# Tuning a minibinder against NrdR

NrdR is a transcriptional repressor, and our target is an archaeal version, possibly just one domain of it. The binding site is mostly helical, mixing hydrophobic side chains such as F126, V129 and F139 with charged ones such as K71, R125 and R140.

Target sequence: MRCPYCNSEESKTLETRDSPENTTRRRKECIKCSKRYTTYEYLETIELMVRKKDGQLQRFDVNKIIRGLQKACEKRPVTMNQINELAEQVRQDLVLKGTQEVLSRDIGDSIMAHLKKVDRVAYIRFASVYKQFAEPEDFRRLLSEVKKQ

The starting binder has 74 residues and meets the target mainly through its first three helices.

Starting binder: DEPDDFFDRFLSDEVAVLMMKVISVMLERIEENPDDEFIDRLIELVARNYRAVYKSDDPEERLRALIEEIKRAQ

Predicted starting complex, target first:
């Protein structure tokens, strides 16, 4: 950051304040000219898009994940804080892929990986739909998973 | 149906929520009556209806009926 008056790169920070919108305000004084100025630091917004099979894009909505997790975790010893943290971990996995577009499959795979570590029954409920169970053997494996400790 | 579109329906679609509820009710009934023959009957009922849901014009109605049938099963 260069001084807006003399273009010097040397400054000292007099004050730093955070805001509730993830914005950092800094009051600075230029070493060269002694003039004071204010800078704002904002986090760049990362827009994740979900690409559907037909080529359409839909905005990633973390609240859909939270609602699905609430249903998968119904009557399970899983807190709302754990659900919120899991949903954020899913969002972070997708962001770390380094693209602004993800597939629904990427979302489901991330959910399954994290949910398995949180609650086995909730994981199995989710898996039965995500993997499109259809045969009696799919459900027998499900019951075996529930009894396995 | 396409795999990606089905998954999007899962997260926001009442069908997916109902399918998970079927599993929850089935597990409750098995816990109440762990008889092997009863468990086999429930598994066949649920599997048959899951297959039908993927091809149904009204999957929500089918799943709601299935949930009630599981609750009444003997």
């Amino acid at each position: 950051m260069r001084c807006p008056y003399c273009n010097s790169e040397e400054s000292k920070t007099l004050e730093t304040r955070d805001s509730p919108e993830n914005t950092t305000r800094r009051r600075k004084e230029c070493i060269k000219c002694s003039k004071r100025y204010t800078t704002y630091e904002y986090l760049e917004t990362i827009e994740l898009m979900v690409r559907k099979k037909d080529g359409q894009l839909q905005r990633f909505d973390v609240n859909k994940i939270i609602r699905g997790l609430q249903k998968a975790c119904e009557k399970r010893p899983v807190t709302m804080n754990q659900i919120n943290e899991l949903a954020e971990q899913v969002r972070q996995d997708l962001v770390l892929k380094g693209t602004q577009e993800v597939l629904s499959r990427d979302i489901g795979d991330s959910i399954m990986a994290h949910l398995k570590k949180v609650d086995r029954v909730a994981y199995i409920r989710f898996a039965s739909v995500y993997k499109q169970f259809a045969e009696p053997e799919d459900f027998r494996r499900l019951l075996s998973e529930v009894k396995k400790q | 149906d396409e795999p990606d579109d089905f998954f999007d329906r899962f997260l926001s679609d009442e069908v997916a929520v109902l399918m998970m509820k079927v599993i929850s009710v089935m597990l409750e009934r098995i816990e109440e009556n762990p008889d092997d023959e009863f468990i086999d009957r429930l598994i066949e009922l649920v599997a048959r209806n899951y297959r039908a849901v993927y091809k149904s014009d009204d999957p929500e109605e089918r799943l709601r009926a299935l949930i009630e049938e599981i609750k009444r099963a003997q």

Every structure and outcome here is computed, and none comes from an experiment. Mutations are always in the binder, and each mutant is built from and compared with the current lead, initially the starting design.

## A47K/Y54A

In helix 3, A47 nestles against target E135, P136 and F139, while Y54 lies against target Q132 and F133 and hydrogen bonds to their backbone. How does A47K/Y54A affect the bound state?

Prediction: It is destabilised, so the starting design stays.

K47 only grazes target P136, and A54 loses touch. Lysine is probably too long for this snug spot, and alanine cannot replace tyrosine's ring or hydroxyl, though their effects aren't separated.

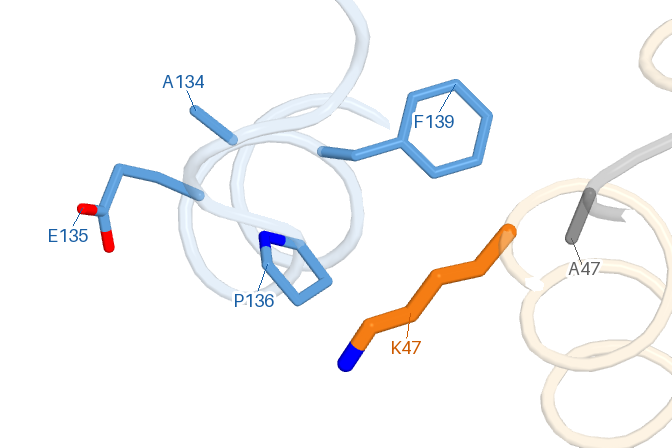
A47K near target E135, P136 and F139, with the old side chain gray, the new one orange and target residues blue. Dashes in these pictures mark polar contacts in a single prediction; the text follows the consensus of the predictions, so the two can differ.

## M20I/I23Y/V46M

In helix 2, M20 touches target K71, A72 and R125, and I23 touches target R125, S128 and F139. V46, in helix 3, also meets target F139. What should M20I/I23Y/V46M do to binding strength?

Prediction: Probably weaken it greatly.

The model cannot place this binder with confidence, so there are no new contacts to read. Crowding by the larger side chains is one possible cause.

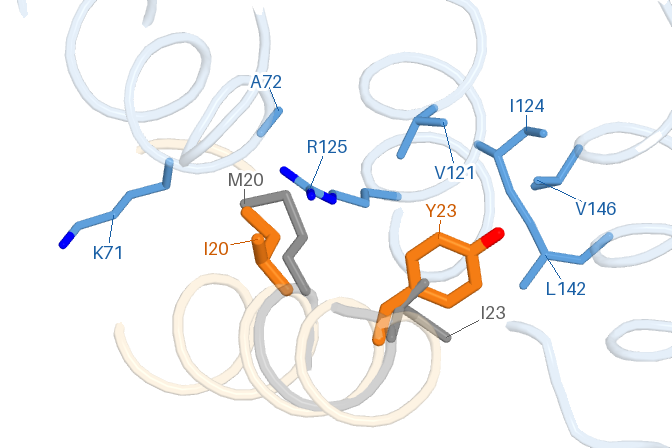
I23Y and M20I laid onto the earlier pose, near target K71, A72, I124 and R125.

## D4L

D4, in the N-terminal loop, makes a backbone hydrogen bond with target S104. What would you anticipate from D4L?

Prediction: Essentially no change, and the lead stays.

L4 merely brushes target K53, and nearby contacts shuffle. That hydrogen bond seems dispensable.

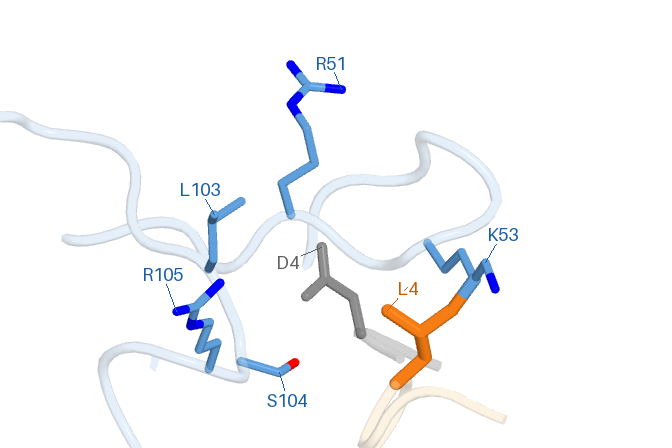
D4L near target K53 and S104.

## F7Y

F7, in helix 1, rests on target I107, I111 and F126. Does binding survive F7Y intact?

Prediction: Yes, and it improves. This becomes the current lead.

Y7 settles elsewhere, against target V50, Q58, F60, K64, I65 and I107, and hydrogen bonds to the backbone of target D61. Binder F6 takes over target F126, and binder D8 bonds to target Q58. The added hydroxyl likely favors this more polar site, freeing the hydrophobic patch for the neighboring ring.

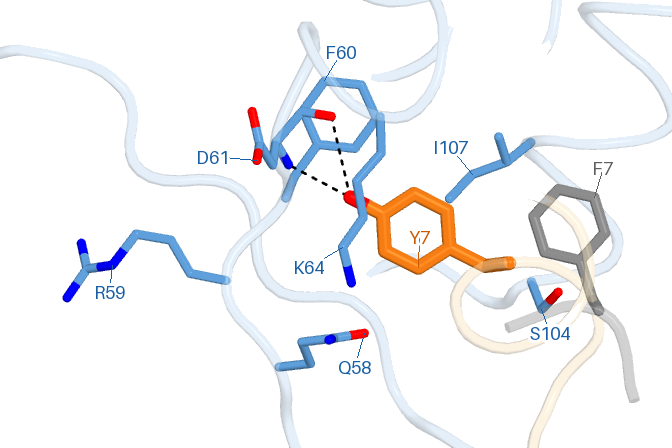
F7Y with the old binder laid onto the new pose, near target Q58, F60, D61, K64 and I107.

## M20L/E44Q

M20 lies against target K71, A72 and R125. E44, in helix 3, touches target P136 and now forms a salt bridge with target R140. Is M20L/E44Q a stronger binder than the current lead, or a weaker one?

Prediction: A weaker one.

L20 keeps the same partners, while neutral Q44 retains target P136 but loses the salt bridge. The missing charge or leucine's branched shape could be responsible.

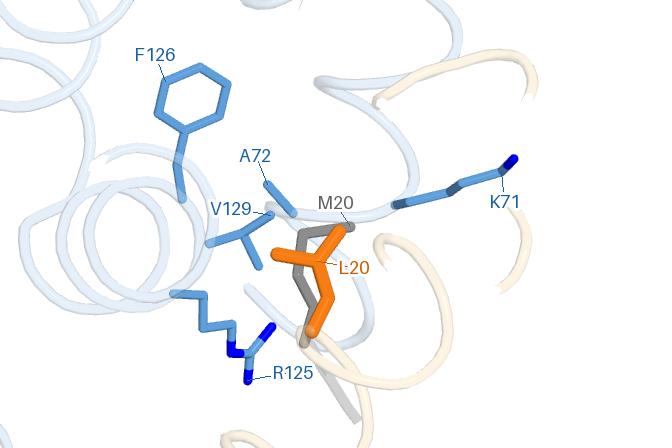
M20L near target K71, A72 and R125.

## V17A/Y50A

V17, in helix 2, touches target K71. Y50, in helix 3, covers target S128, F133 and F139. Is V17A/Y50A a gain, a loss or a wash?

Prediction: A loss.

A17 loses contact, and A50 only skims target F133 and A134. Binder Y54 also gives up some of its hold on that loop. Trimming both side chains probably leaves too little surface buried.

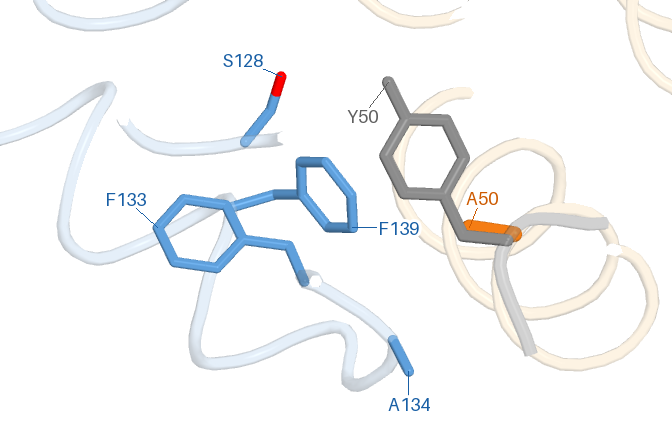
Y50A near target S128, F133 and F139.

## I43F/Y50F/I70L

I43, in helix 3, sits among target P136, F139, R140 and L143. Y50 covers target S128, F133 and F139, while I70, in helix 4, has no lasting target contact. How does I43F/Y50F/I70L affect the bound state?

Prediction: It is stabilised, and all three mutations join the current lead.

F43 keeps the same neighbors, F50 retains only target F139, and L70 stays off the interface. Binder M26 now reaches target F139 too, though binder E44 loses its salt bridge. Fuller hydrophobic packing is a plausible reason, but no single mutation can claim the credit.

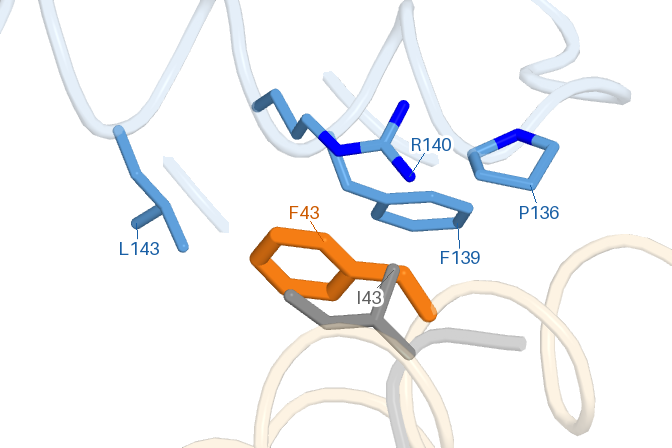
I43F among target P136, F139, R140 and L143.

## D4E/F43S/A47V

D4 currently contacts target K53 and S104. F43 covers target P136, F139, R140 and L143, and A47 meets target E135, P136 and F139. What should D4E/F43S/A47V do to binding strength?

Prediction: Probably weaken it.

E4 just grazes target Q132, and S43 keeps only target P136. V47 trades target F139 for F133, and binder V46 also loses target F139. Small, polar serine and bulkier valine may both disturb this hydrophobic patch.

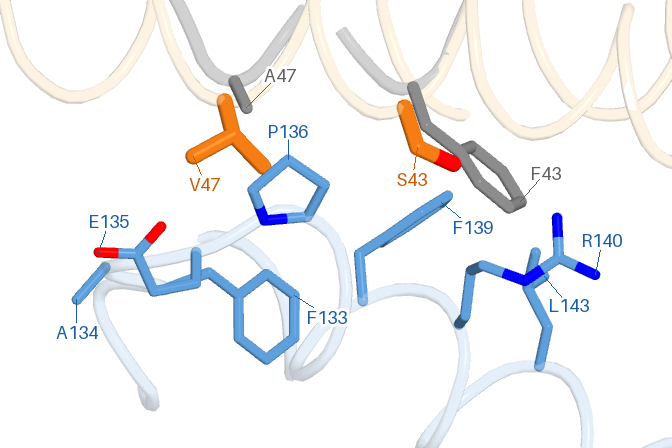
A47V and F43S near target F133, P136, F139 and L143.

## D8E/D13F/A16S

D8, in helix 1, forms salt bridges with target K52 and K64 and a hydrogen bond with target Q58. Loop residue D13 has no regular partner, and A16, in helix 2, brushes target V129. What would you anticipate from D8E/D13F/A16S?

Prediction: A decline.

E8 touches target K52 but makes none of those polar bonds, while F13 and S16 add no contacts. Glutamate has the same charge as aspartate, but its extra length may spoil the geometry.

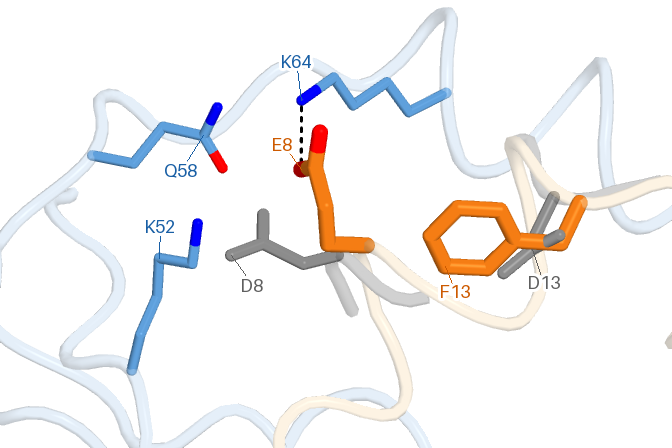
D8E and D13F, with target K52, Q58 and K64.

## F10D/L11A/V17Y

In helix 1, F10 rests on target F126 and V129, and L11 on target K64 and I65. V17 touches target K71. Does binding survive F10D/L11A/V17Y intact?

Prediction: Yes, at about the same level, so the lead stays.

D10 and A11 both lose contact. However, Y17 keeps target K71 and hydrogen bonds to target E74, while binder M20 picks up target F126. These gains may offset the losses.

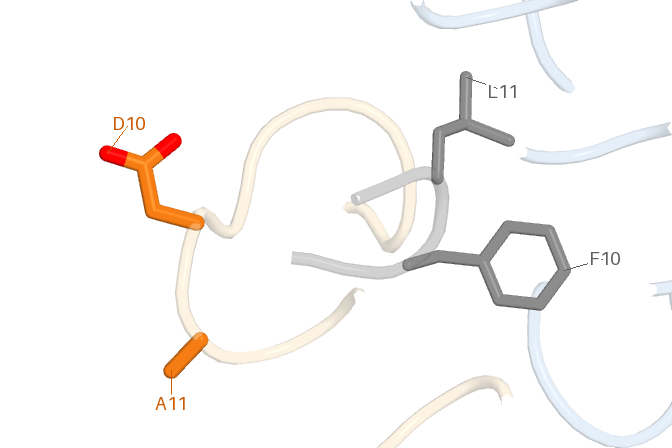
L11A and F10D with the old binder laid onto the new pose, and no target residue close enough to draw.

## F10I/K21E

F10 rests on target F126 and V129, while K21, in helix 2, has no settled target contact. Is F10I/K21E a stronger binder than the current lead, or a weaker one?

Prediction: A stronger one, and both mutations carry forward.

I10 keeps only target V129, and E21 lightly brushes target R125. Binder M20 gains target F126 and a backbone hydrogen bond with target R125, and binder L27 reaches target V121. The smaller residue at 10, the charge reversal near an arginine, or both may help helix 2 settle in.

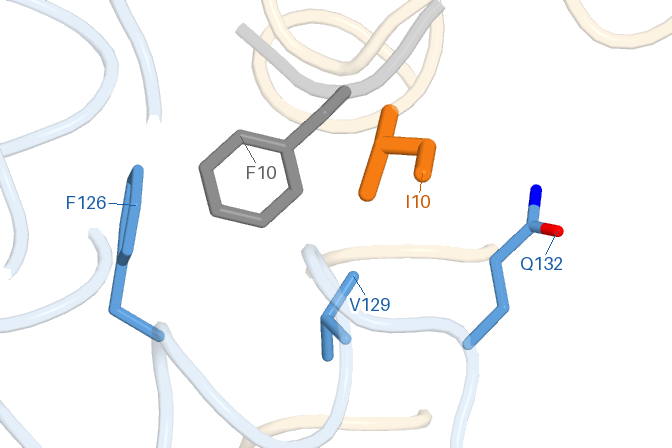
F10I near target F126, V129 and Q132.

## D40E

D40, in helix 3, forms a salt bridge with target R140. Is D40E a gain, a loss or a wash?

Prediction: A wash, so the lead keeps D40.

E40 makes the same bridge. The flexible arginine can presumably accommodate either length.

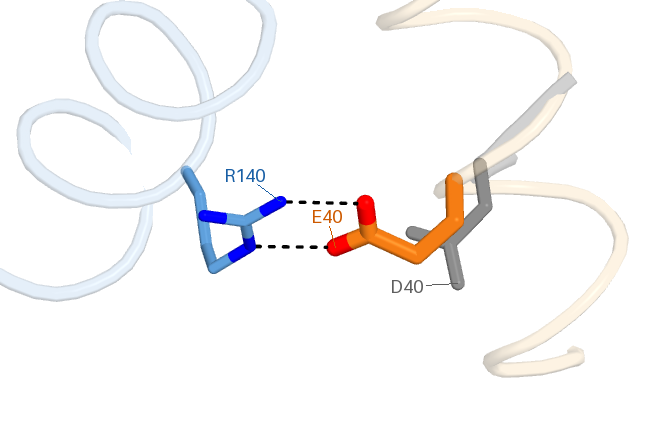
D40E beside target R140.

## I23F

I23 now fits among target I124, R125, S128 and F139. How does I23F affect the bound state?

Prediction: It is severely destabilised.

F23 keeps those neighbors and adds target L142, but binder M20 loses its hydrogen bond with target R125, and binder L27 loses target L143. The ring probably props helix 2 away from the target, which could also explain the earlier mutant containing I23Y.

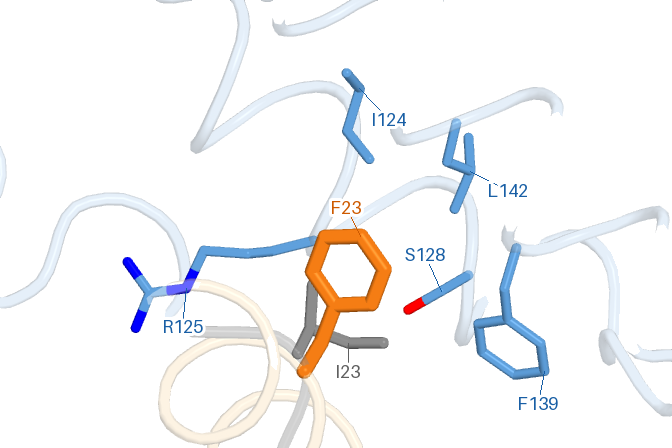
I23F among target I124, R125, S128, F139 and L142.

## D4E/I23T/D40E

D4 now only skims target K53. I23 sits among target I124, R125, S128 and F139, and D40 pairs with target R140. What should D4E/I23T/D40E do to binding strength?

Prediction: Probably nothing, and the lead stays.

E4 and E40 behave like the aspartates they replace. T23 loses target F139 but keeps target I124 and R125 and hydrogen bonds to target S128. Position 23 seems to tolerate polarity better than bulk.

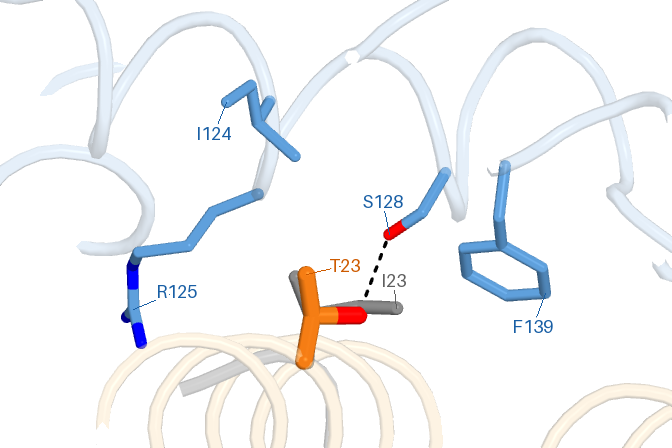
I23T among target I124, R125, S128 and F139.

## Y7F/D8Y/E44W

Y7 lies against target V50, Q58, K64, I65 and I107 and bonds to the backbone of target D61. D8 pairs with target K52 and K64, and E44 touches target P136. What would you anticipate from Y7F/D8Y/E44W?

Prediction: A decline.

F7 returns to the patch around target I111 and F126, apparently displacing binder F6. Y8 takes over the bond to target D61 but cannot form salt bridges, and W44 still touches only target P136. The lost charge pairs and displaced ring are likely costs.

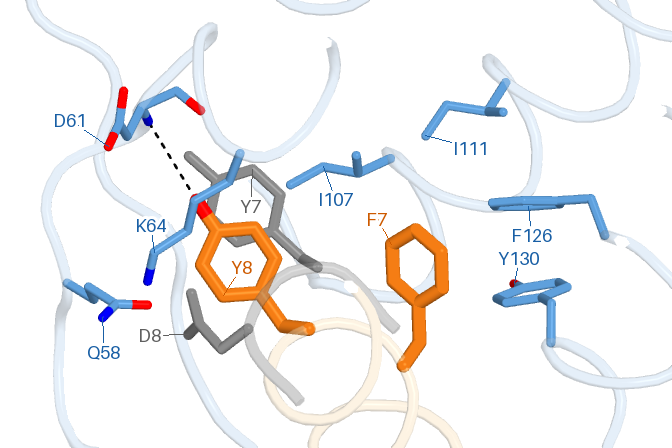
Y7F and D8Y with the old binder laid onto the new pose, near target D61, K64, I111 and F126.

## V15A/D40E/V53A

V15, in helix 2, and V53, in helix 3, have no lasting target contacts. D40 pairs with target R140. Does binding survive V15A/D40E/V53A intact?

Prediction: Yes, about unchanged, so the lead stays.

The alanines remain off the interface and E40 keeps the bridge. Binder Y54 loses its bond to target Q132, apparently at little cost.

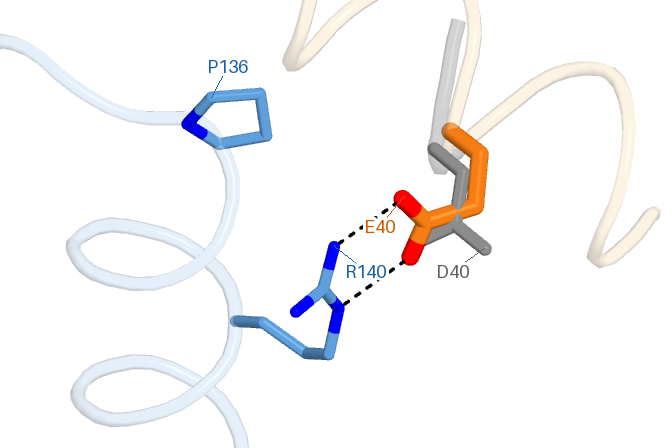
D40E near target P136 and R140.

## P3N/S12D/V17T

P3, in the N-terminal loop, grazes target Q132. S12, in helix 1, brushes target K71, which V17 contacts more fully. Is P3N/S12D/V17T a stronger binder than the current lead, or a weaker one?

Prediction: Neither. It binds about equally, and the lead stays.

N3 skims the target from Y130 to Q132, and T17 loosens from target K71. Salt bridges appear between D12 and target R67, and between binder D1 and target R105. They may be too exposed to water to add much.

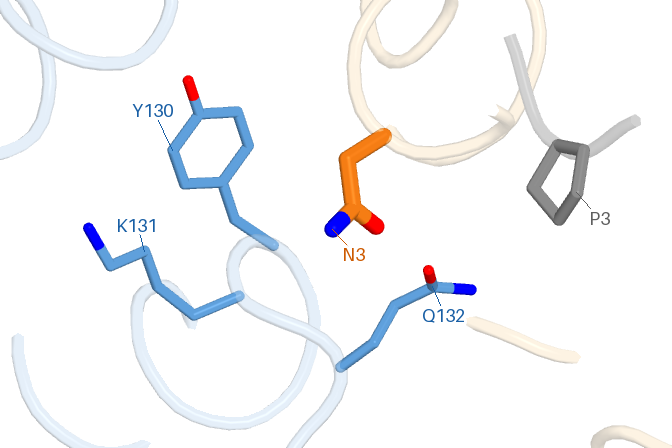
P3N with the old binder laid onto the new pose, near target Y130, K131 and Q132.

## P3G/D8K/Y54V

P3 grazes target Q132, and D8 pairs with target K52 and K64. Y54 lies along target Q132, F133 and A134, hydrogen bonding to that loop's backbone. Is P3G/D8K/Y54V a gain, a loss or a wash?

Prediction: A large loss.

G3 only brushes target K53, K8 and V54 lose contact, and binder Y7 loses its bond to target D61. The target's lysines probably repel K8, while valine is too short to reach the loop, loosening both ends of the interface.

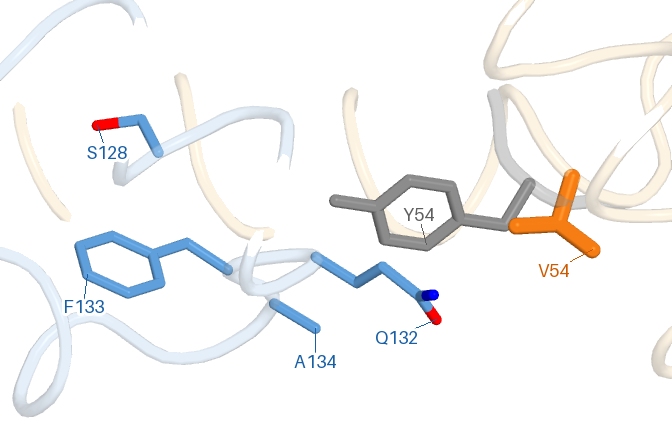
Y54V near target Q132, F133 and A134.

## The resulting design

The best design overall is the F10I/K21E mutant, which carries F7Y/F10I/K21E/I43F/Y50F/I70L relative to the start. It is predicted to bind far better than the starting design, with a confidently modelled interface.

Final binder: DEPDDFYDRILSDEVAVLMMEVISVMLERIEENPDDEFIDRLFELVARNFRAVYKSDDPEERLRALIEELKRAQ

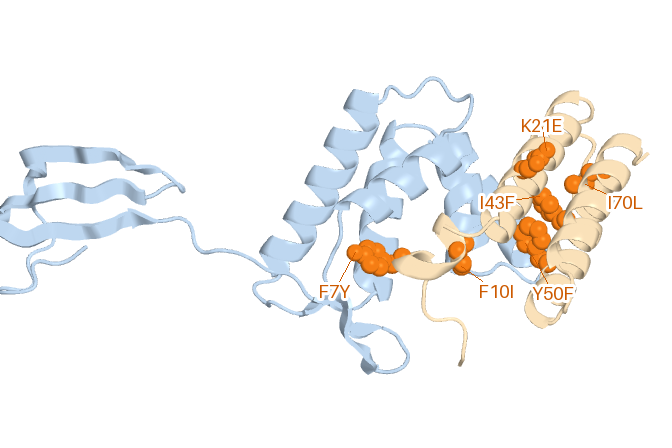
The final complex, with the target pale blue, the binder pale orange and side chains that differ from the start as orange spheres.

## What NrdR wants from a binder

In helix 1, the predictions favor tyrosine at 7, bonding to the backbone of target D61 while binder F6 covers the patch around target F126. Aspartate at 8 suits target K52 and K64. Every mutant that replaces it scores a weaker prediction, though each carries other changes too.

In helix 2, they favor methionine at 20, against target K71, A72 and R125, and a compact, branched residue at 23. Aromatic rings at 23 are the clearest thing to avoid.

In helix 3, they favor hydrophobic cover around target F139, with phenylalanine at 43 and 50 and a small alanine at 47. Tyrosine at 54 holds the target's Q132 to A134 loop, and either acidic residue at 40 pairs with target R140. Mutants that put small side chains at 43, 50 or 54, or larger ones at 47, are all predicted to bind less well, again alongside other changes.

Positions 4, 10, 15 and 53 look more forgiving. Throughout, the predictions favor side chains that fit alongside their neighbors, and an extra contact alone is no guarantee of a gain.